Biochemist: What are the two sequences?

Structural biologist: The target is a bacterial colicin E3-like ribonuclease domain-containing protein: MAGKPIPHPSILDEFEKLGARDGVQRWRSHGGKRLYEWDALHGEVEVYDRRGNHLGALDPHTGDLIKTARKGRRIDV

The starting design is a 71-residue minibinder: QKVSEEELKRIYESLARIGDSDLAEVHVRRLMRETGMSREEVIGVFRYAMNKFATPEERGKLLEIIIELLQ

Here is the predicted structure of the unmutated complex.
């Protein structure tokens, strides 16, 4: 079953595409301070710091904060 | 007014909590596209939002973001 597609246009269009990590598409801010992943289950952009700690989730169309950080949620960097 | 107070607060919250100048640039470009405002006008709106919504503790970070947008 396929998840929700990335909308076009989206805020991810502005960031450096890193490609998939464990089947999840990842991007990086040009300043390198933020990592972004597409959450196909919820249709949201997950945001992490450069150490892989979760910072929250953004609306893919607007960049508005829709969820705050989940404690202990991490990705491998 | 081309940007509602409610939208301005949502933009402020994204920048104050997790943003950096790159996310701020995303918001600038989106607002220019949606409203027709110039970049300078949008940055002025962000200064207004900072003055209206930011706590003293948040102002330093947000000011740094605005300074980077002006470069």
């Amino acid at each position: 079953m396929a998840g929700k597609p990335i909308p076009h246009p989206s805020i991810l269009d502005e960031f450096e595409k890193l490609g998939a990590r464990d089947g999840v598409q990842r991007w990086r801010s040009h300043g390198g301070k933020r990592l972004y992943e597409w959450d196909a289950l919820h249709g949201e952009v997950e945001v992490y710091d450069r150490r892989g700690n979760h910072l929250g989730a953004l609306d893919p169309h607007t960049g508005d904060l829709i969820k705050t950080a989940r404690k202990g949620r991490r990705i491998d960097v | 007014q081309k940007v509602s107070e409610e939208e301005l607060k949502r933009i402020y919250e994204s920048l104050a909590r997790i943003g950096d100048s790159d996310l701020a640039e995303v918001h600038v470009r989106r607002l220019m596209r949606e409203t027709g405002m110039s970049r300078e006008e949008v940055i002025g709106v962000f200064r207004y939002a900072m003055n209206k919504f930011a706590t003293p503790e948040e102002r330093g970070k947000l000011l740094e973001i605005i300074i980077e947008l002006l470069q």

Biochemist: And the site?

Structural biologist: The target offers hydrophobic side chains, including Ile11, Phe15, Val47, Leu55, Leu58 and Leu65, along with charged Glu14, Arg34 and Asp64 and exposed loop backbone. The binder meets them mainly with its first two helices. All structures and outcomes here are computed, with no experimental confirmation. Each round makes replacements in the reference, the best design so far, and is compared with it.

Biochemist: What happens with E13R and R29K?

Structural biologist: Together they are predicted to stabilize the complex greatly, and this becomes the reference. The binder's position 13, in helix 1, only grazes target Leu65 with either side chain. In helix 2, Lys29 keeps the salt bridge that arginine made to target Glu14 and also packs against it. Binder Ser14 and Arg17 gain hydrogen bonds to the target backbone. This round alone cannot divide the credit.

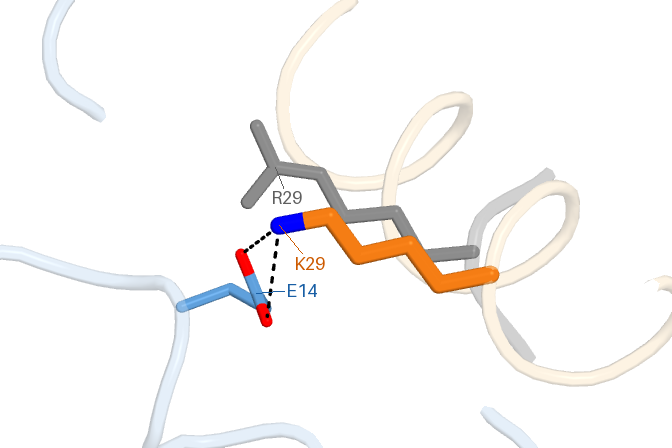
R29K beside target Glu14, with the old side chain in gray, the new one in orange and target residues in blue. In every panel, a dashed line is a polar contact in that particular model; the discussion ignores those that don't recur across predictions.

Biochemist: What about V26E?

Structural biologist: The prediction is a large destabilization. The binder's Val26, in helix 2, rests against target Ile11, Glu14 and Phe15. Glutamate leaves Phe15 and hardly reaches the others, and binder Lys29 loses its salt bridge. A negative charge probably suits neither the hydrophobic patch nor the acid beside it.

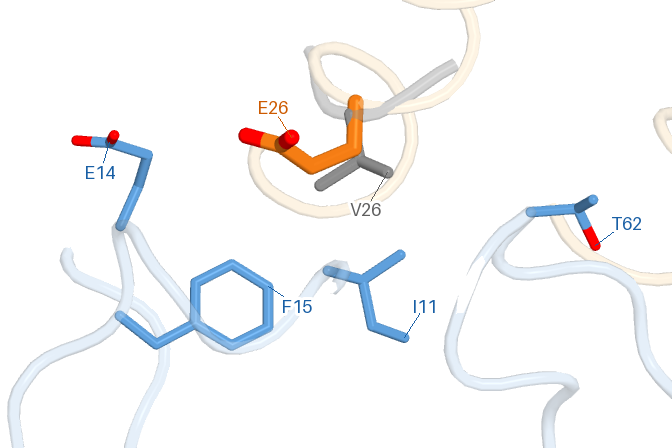
V26E with target Ile11, Glu14, Phe15 and Thr62.

Biochemist: And H27F, next door?

Structural biologist: It is predicted to destabilize the complex severely. Binder His27 hydrogen-bonds to the backbone of target Thr62 and Gly63. Phenylalanine still lies against Gly63, but its ring has no nitrogen to make those bonds, which likely explains the loss.

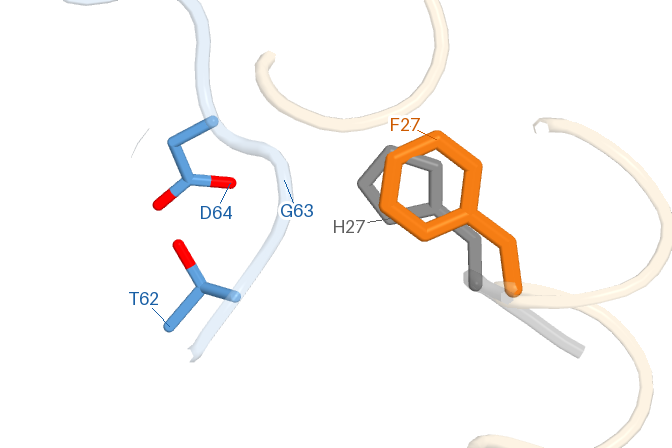
H27F with target Thr62, Gly63 and Asp64.

Biochemist: How does L23Q fare?

Structural biologist: The complex is predicted to be far less stable. Leu23, in the binder's helix 2, packs against target Leu58. The glutamine variant cannot be placed reliably, so its contacts are unknown, but a polar amide is presumably a poor partner for leucine.

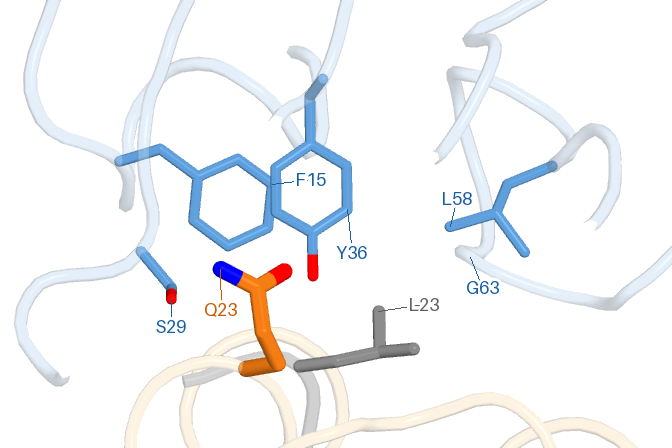
L23Q laid onto the earlier design's pose, with target Phe15, Ser29, Tyr36, Leu58 and Gly63.

Biochemist: Suppose we combine D20Y and K29S?

Structural biologist: That pair is predicted to destabilize it heavily. Asp20, in the loop between the binder's first two helices, lies against target Arg34 and hydrogen-bonds to target Tyr36. Tyrosine swaps its charge for bulk, while serine at 29 cannot form a salt bridge to target Glu14. The binding arrangement is uncertain, and either replacement could be responsible.

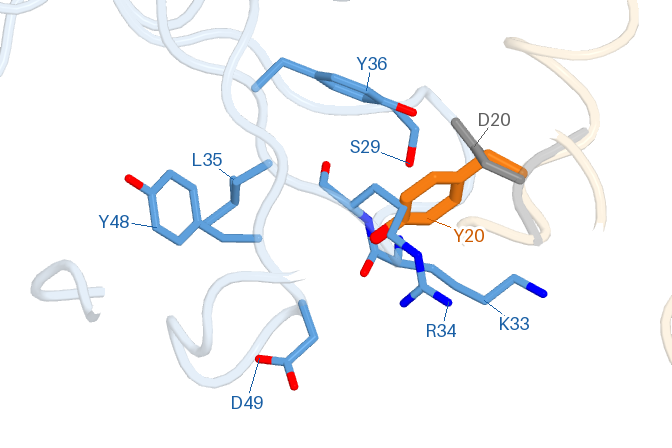
D20Y laid onto the earlier design's pose, with target residues including Ser29, Arg34 and Tyr36.

Biochemist: What does R10T do?

Structural biologist: A sharp drop in stability is predicted. Arg10, in the binder's helix 1, forms a salt bridge with target Asp64. Threonine still touches Asp64 but is neutral, so the charge pairing appears to matter more than the touch.

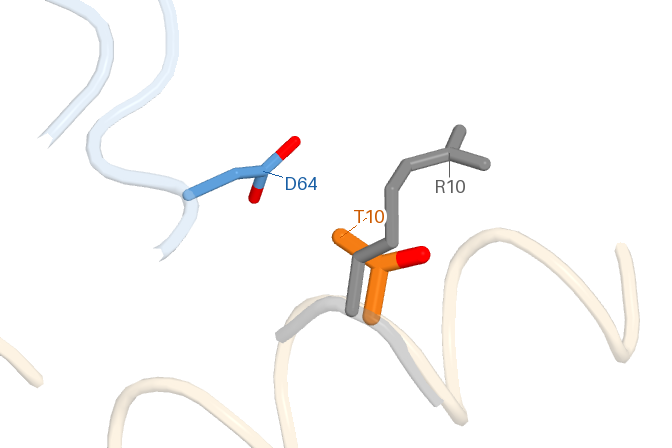
R10T with target Asp64.

Biochemist: And R13Q with I18M?

Structural biologist: They are predicted to destabilize the complex. Binder Gln13 skims target Leu65 as arginine did. At the binder's position 18, in helix 1, methionine keeps the backbone hydrogen bond to target Arg34 and the packing on Val47 and Leu58, and it spreads to Leu55, Gly56 and Leu65. However, binder Ser14, Arg17 and Asp20 lose hydrogen bonds. The flexible methionine may shift the fit, though neither replacement is isolated.

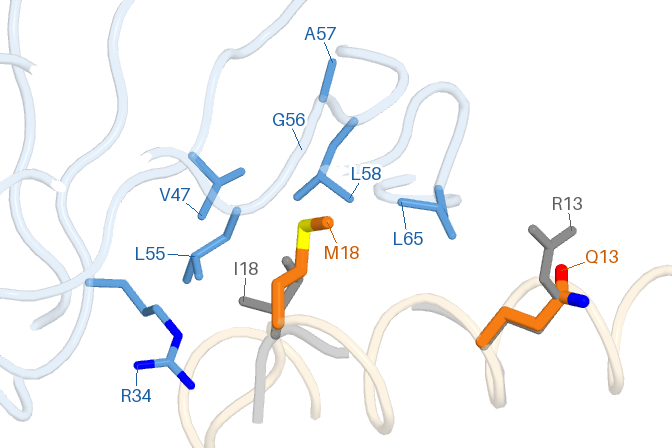
I18M and R13Q, with target residues including Arg34, Val47, Leu55, Leu58 and Leu65.

Biochemist: What comes of S14F and H27S?

Structural biologist: Major destabilization is predicted. Binder Ser14 and His27 both hydrogen-bond to the backbone of target Gly63, and Ser14 also packs on Asp64. The variant has no dependable modelled position. Phenylalanine may crowd that loop, or serine at 27 may fall short of it.

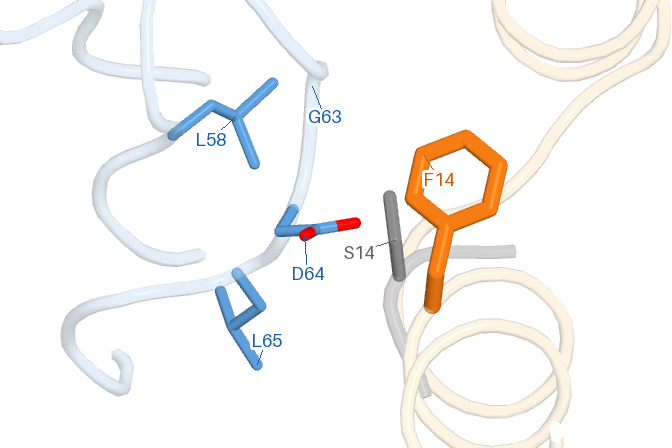
S14F with target Leu58, Gly63, Asp64 and Leu65.

Biochemist: How about D20E?

Structural biologist: It is predicted to destabilize the complex strongly. Glutamate keeps aspartate's contacts with target Arg34 and Tyr36 and adds a hydrogen bond to target Ser29. But binder Ile18 comes away from target Leu58, and binder Asp22 loses a hydrogen bond to target His30. The extra methylene may displace these neighbours.

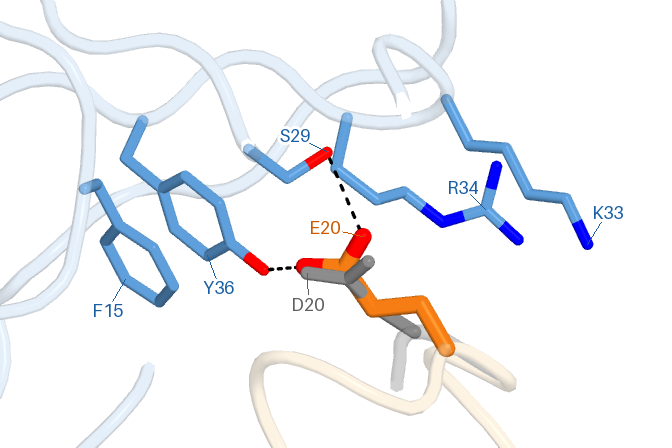
D20E with target Phe15, Ser29, Lys33, Arg34 and Tyr36.

Biochemist: What of I11Y together with V26I?

Structural biologist: Lower stability is predicted. The binder's Ile11, in helix 1, just brushes target Asp64, and tyrosine makes no consistent contact. Binder Ile26 covers the same target Ile11, Glu14 and Phe15 as valine. Binder Arg17 and Asp22 lose hydrogen bonds, but the contacts do not show which replacement is responsible.

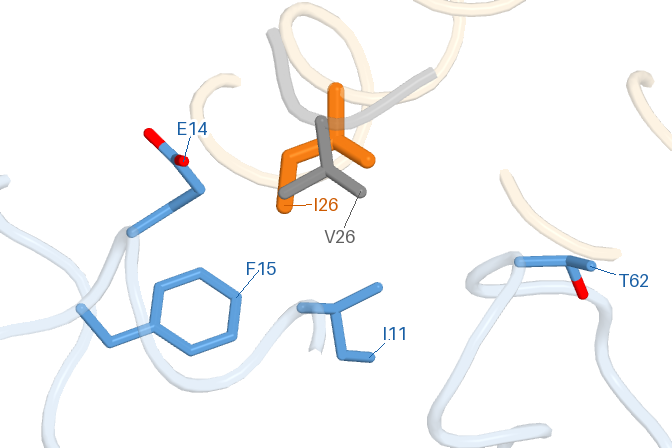
V26I with target Ile11, Glu14, Phe15 and Thr62.

Biochemist: And if R17K accompanies D20E?

Structural biologist: The combination is predicted to destabilize the complex substantially. In the binder's helix 1, Lys17 keeps arginine's packing on target Leu65 but drops its hydrogen bond to the Leu55 backbone. Binder Glu20 again reaches target Ser29, and binder Ile18 again leaves target Leu58. Since D20E alone carries a large penalty, this says little about lysine.

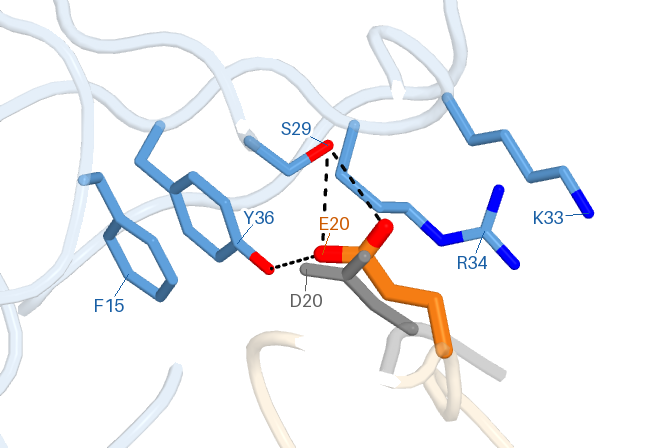
D20E, from the variant with R17K, with target Phe15, Ser29, Lys33, Arg34 and Tyr36.

Biochemist: What does D20S give?

Structural biologist: A much less stable complex is predicted, with no trustworthy arrangement of the partners. Serine is shorter than aspartate and uncharged, so it may fail to reach target Tyr36 or to complement target Arg34.

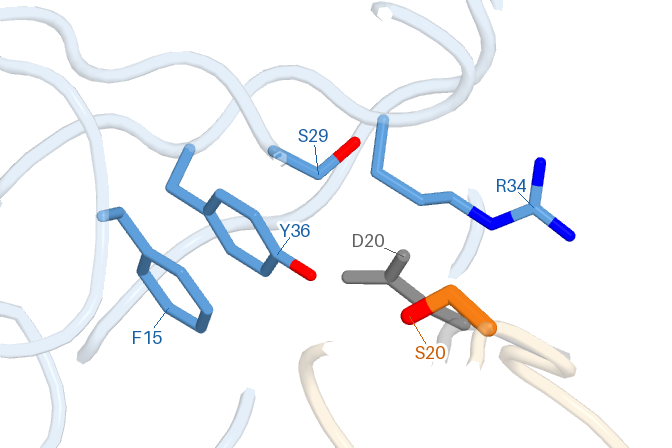
D20S with target Phe15, Ser29, Arg34 and Tyr36.

Biochemist: And D20N?

Structural biologist: This too is predicted to destabilize the complex greatly. Asparagine has nearly aspartate's shape and keeps both the packing on target Arg34 and the hydrogen bond to Tyr36, although binder Ile18 slips off target Leu58. That points to the negative charge, plausibly because Arg34 is so close.

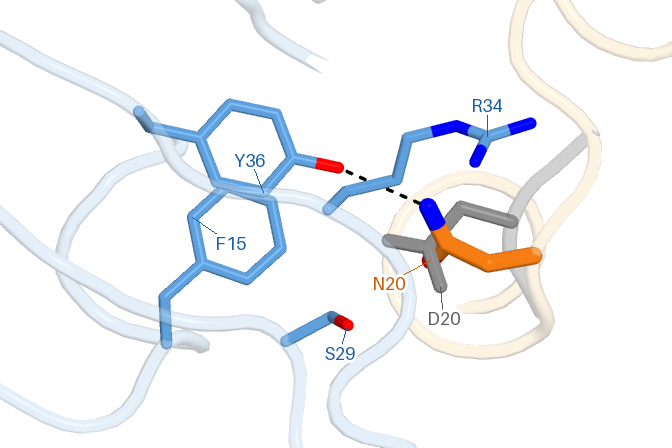
D20N with target Phe15, Ser29, Arg34 and Tyr36.

Biochemist: What happens with K29R?

Structural biologist: Restoring arginine is predicted to destabilize the complex markedly. The salt bridge to target Glu14 survives, but lysine's packing against it disappears, as do the hydrogen bonds from binder Ser14 and Arg17 to the target backbone. Because binder Arg13 is still present, this isolates position 29 and suggests that lysine drove much of the first round's gain.

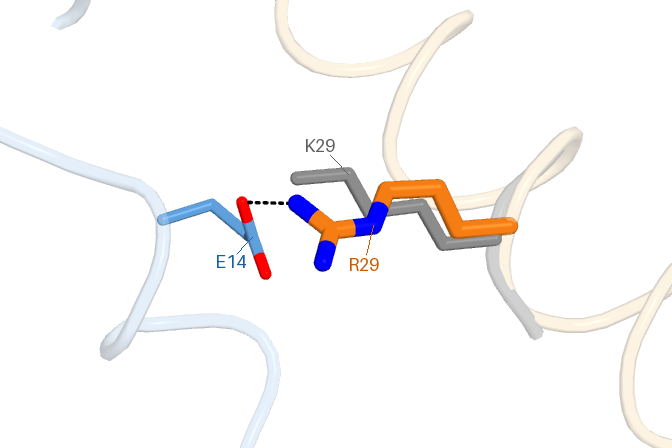
K29R with target Glu14.

Biochemist: How does D20L turn out?

Structural biologist: Predicted stability falls steeply, and the binder's placement is uncertain. Leucine can neither hydrogen-bond to target Tyr36 nor offer a charge to Arg34. Taken together, the variants suggest this position needs both aspartate's charge and its length.

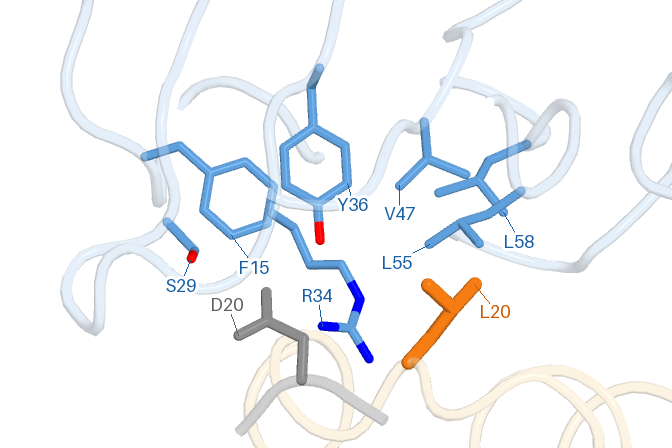
D20L with target residues including Phe15, Ser29, Arg34 and Tyr36.

Biochemist: What about S14T?

Structural biologist: It is predicted to stabilize the complex and becomes the reference. Serine at this helix 1 position packed on target Asp64 and hydrogen-bonded to the Gly63 backbone. Threonine keeps the Asp64 contact, bonds to the backbone of target Leu65 instead, and packs against that leucine. Its methyl group probably adds a hydrophobic contact while the hydroxyl stays useful.

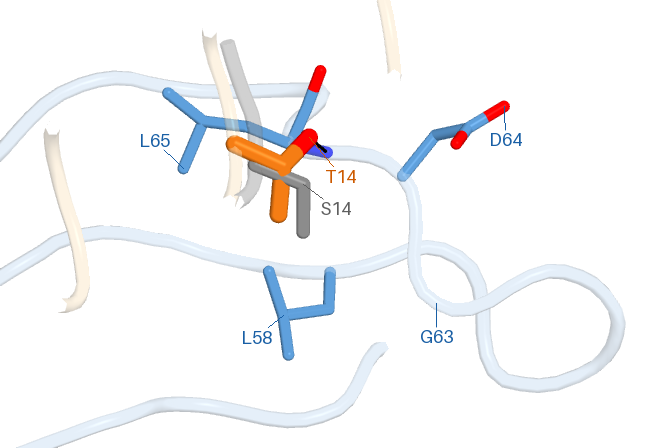
S14T with target Leu58, Gly63, Asp64 and Leu65.

Biochemist: And R17A?

Structural biologist: The prediction is a more stable complex, so it joins Thr14 in the reference. By now the binder's Arg17 only packs on target Leu65, without its earlier hydrogen bond. Alanine keeps that packing, and binder Ile18 now reaches Leu65 too. Removing a long, flexible side chain may let the helix settle closer.

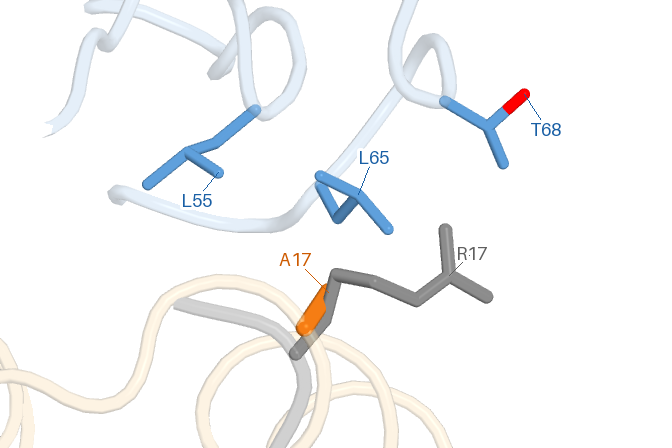
R17A with target Leu55, Leu65 and Thr68.

Biochemist: What does V26W do?

Structural biologist: It is predicted to destabilize the complex, so the reference stands. Tryptophan keeps valine's contacts with target Ile11 and Glu14 but trades Phe15 for Thr62, and binder Lys29 loses its salt bridge to Glu14. The ring seems too large for this patch.

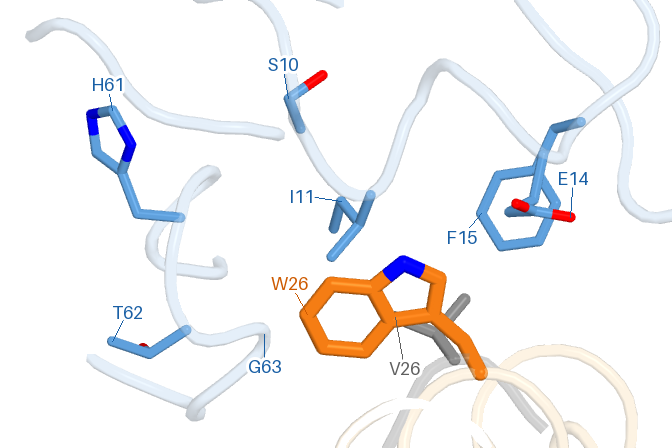
V26W with target residues including Ile11, Glu14, Phe15 and Thr62.

Biochemist: Which design is best overall?

Structural biologist: The one carrying E13R, S14T, R17A and R29K. It is predicted to form a far more stable complex than the starting design, with a confidently modelled interface.

Its sequence is: QKVSEEELKRIYRTLAAIGDSDLAEVHVKRLMRETGMSREEVIGVFRYAMNKFATPEERGKLLEIIIELLQ

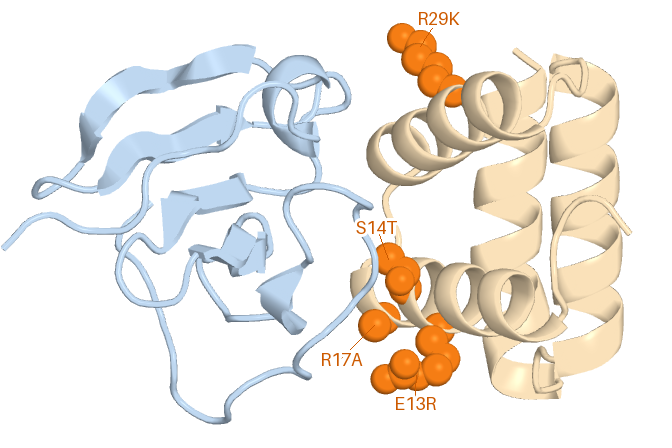
The whole final complex, with the target in pale blue, the binder in pale orange and the side chains that differ from the start as orange spheres.

Biochemist: So what does this target want from a binder?

Structural biologist: The predictions favor a compact hydrophobic centre. Binder Ile18 covers target Val47, Leu55, Leu58 and Leu65, binder Leu23 meets Leu58, and binder Val26 fits against target Ile11 and Phe15. Beside target Leu65, they prefer threonine at binder position 14 and a small alanine at 17.

Around that centre they favor specific polar partners: binder Arg10 for target Asp64, lysine at 29 for target Glu14, aspartate at 20 for target Arg34 and Tyr36, and histidine at 27 for the Gly63 backbone. Binder Asp22 and Arg30 also bond to target loop backbone, and binder Glu68 pairs with target Lys33, though none of these was varied.

They argue against glutamine at binder position 23, an acid or a bulky ring at 26, and losing the charge at 10 or the hydrogen bonding at 27. Even conservative replacements, such as glutamate or asparagine at 20 and arginine at 29, are predicted to cost a great deal of stability.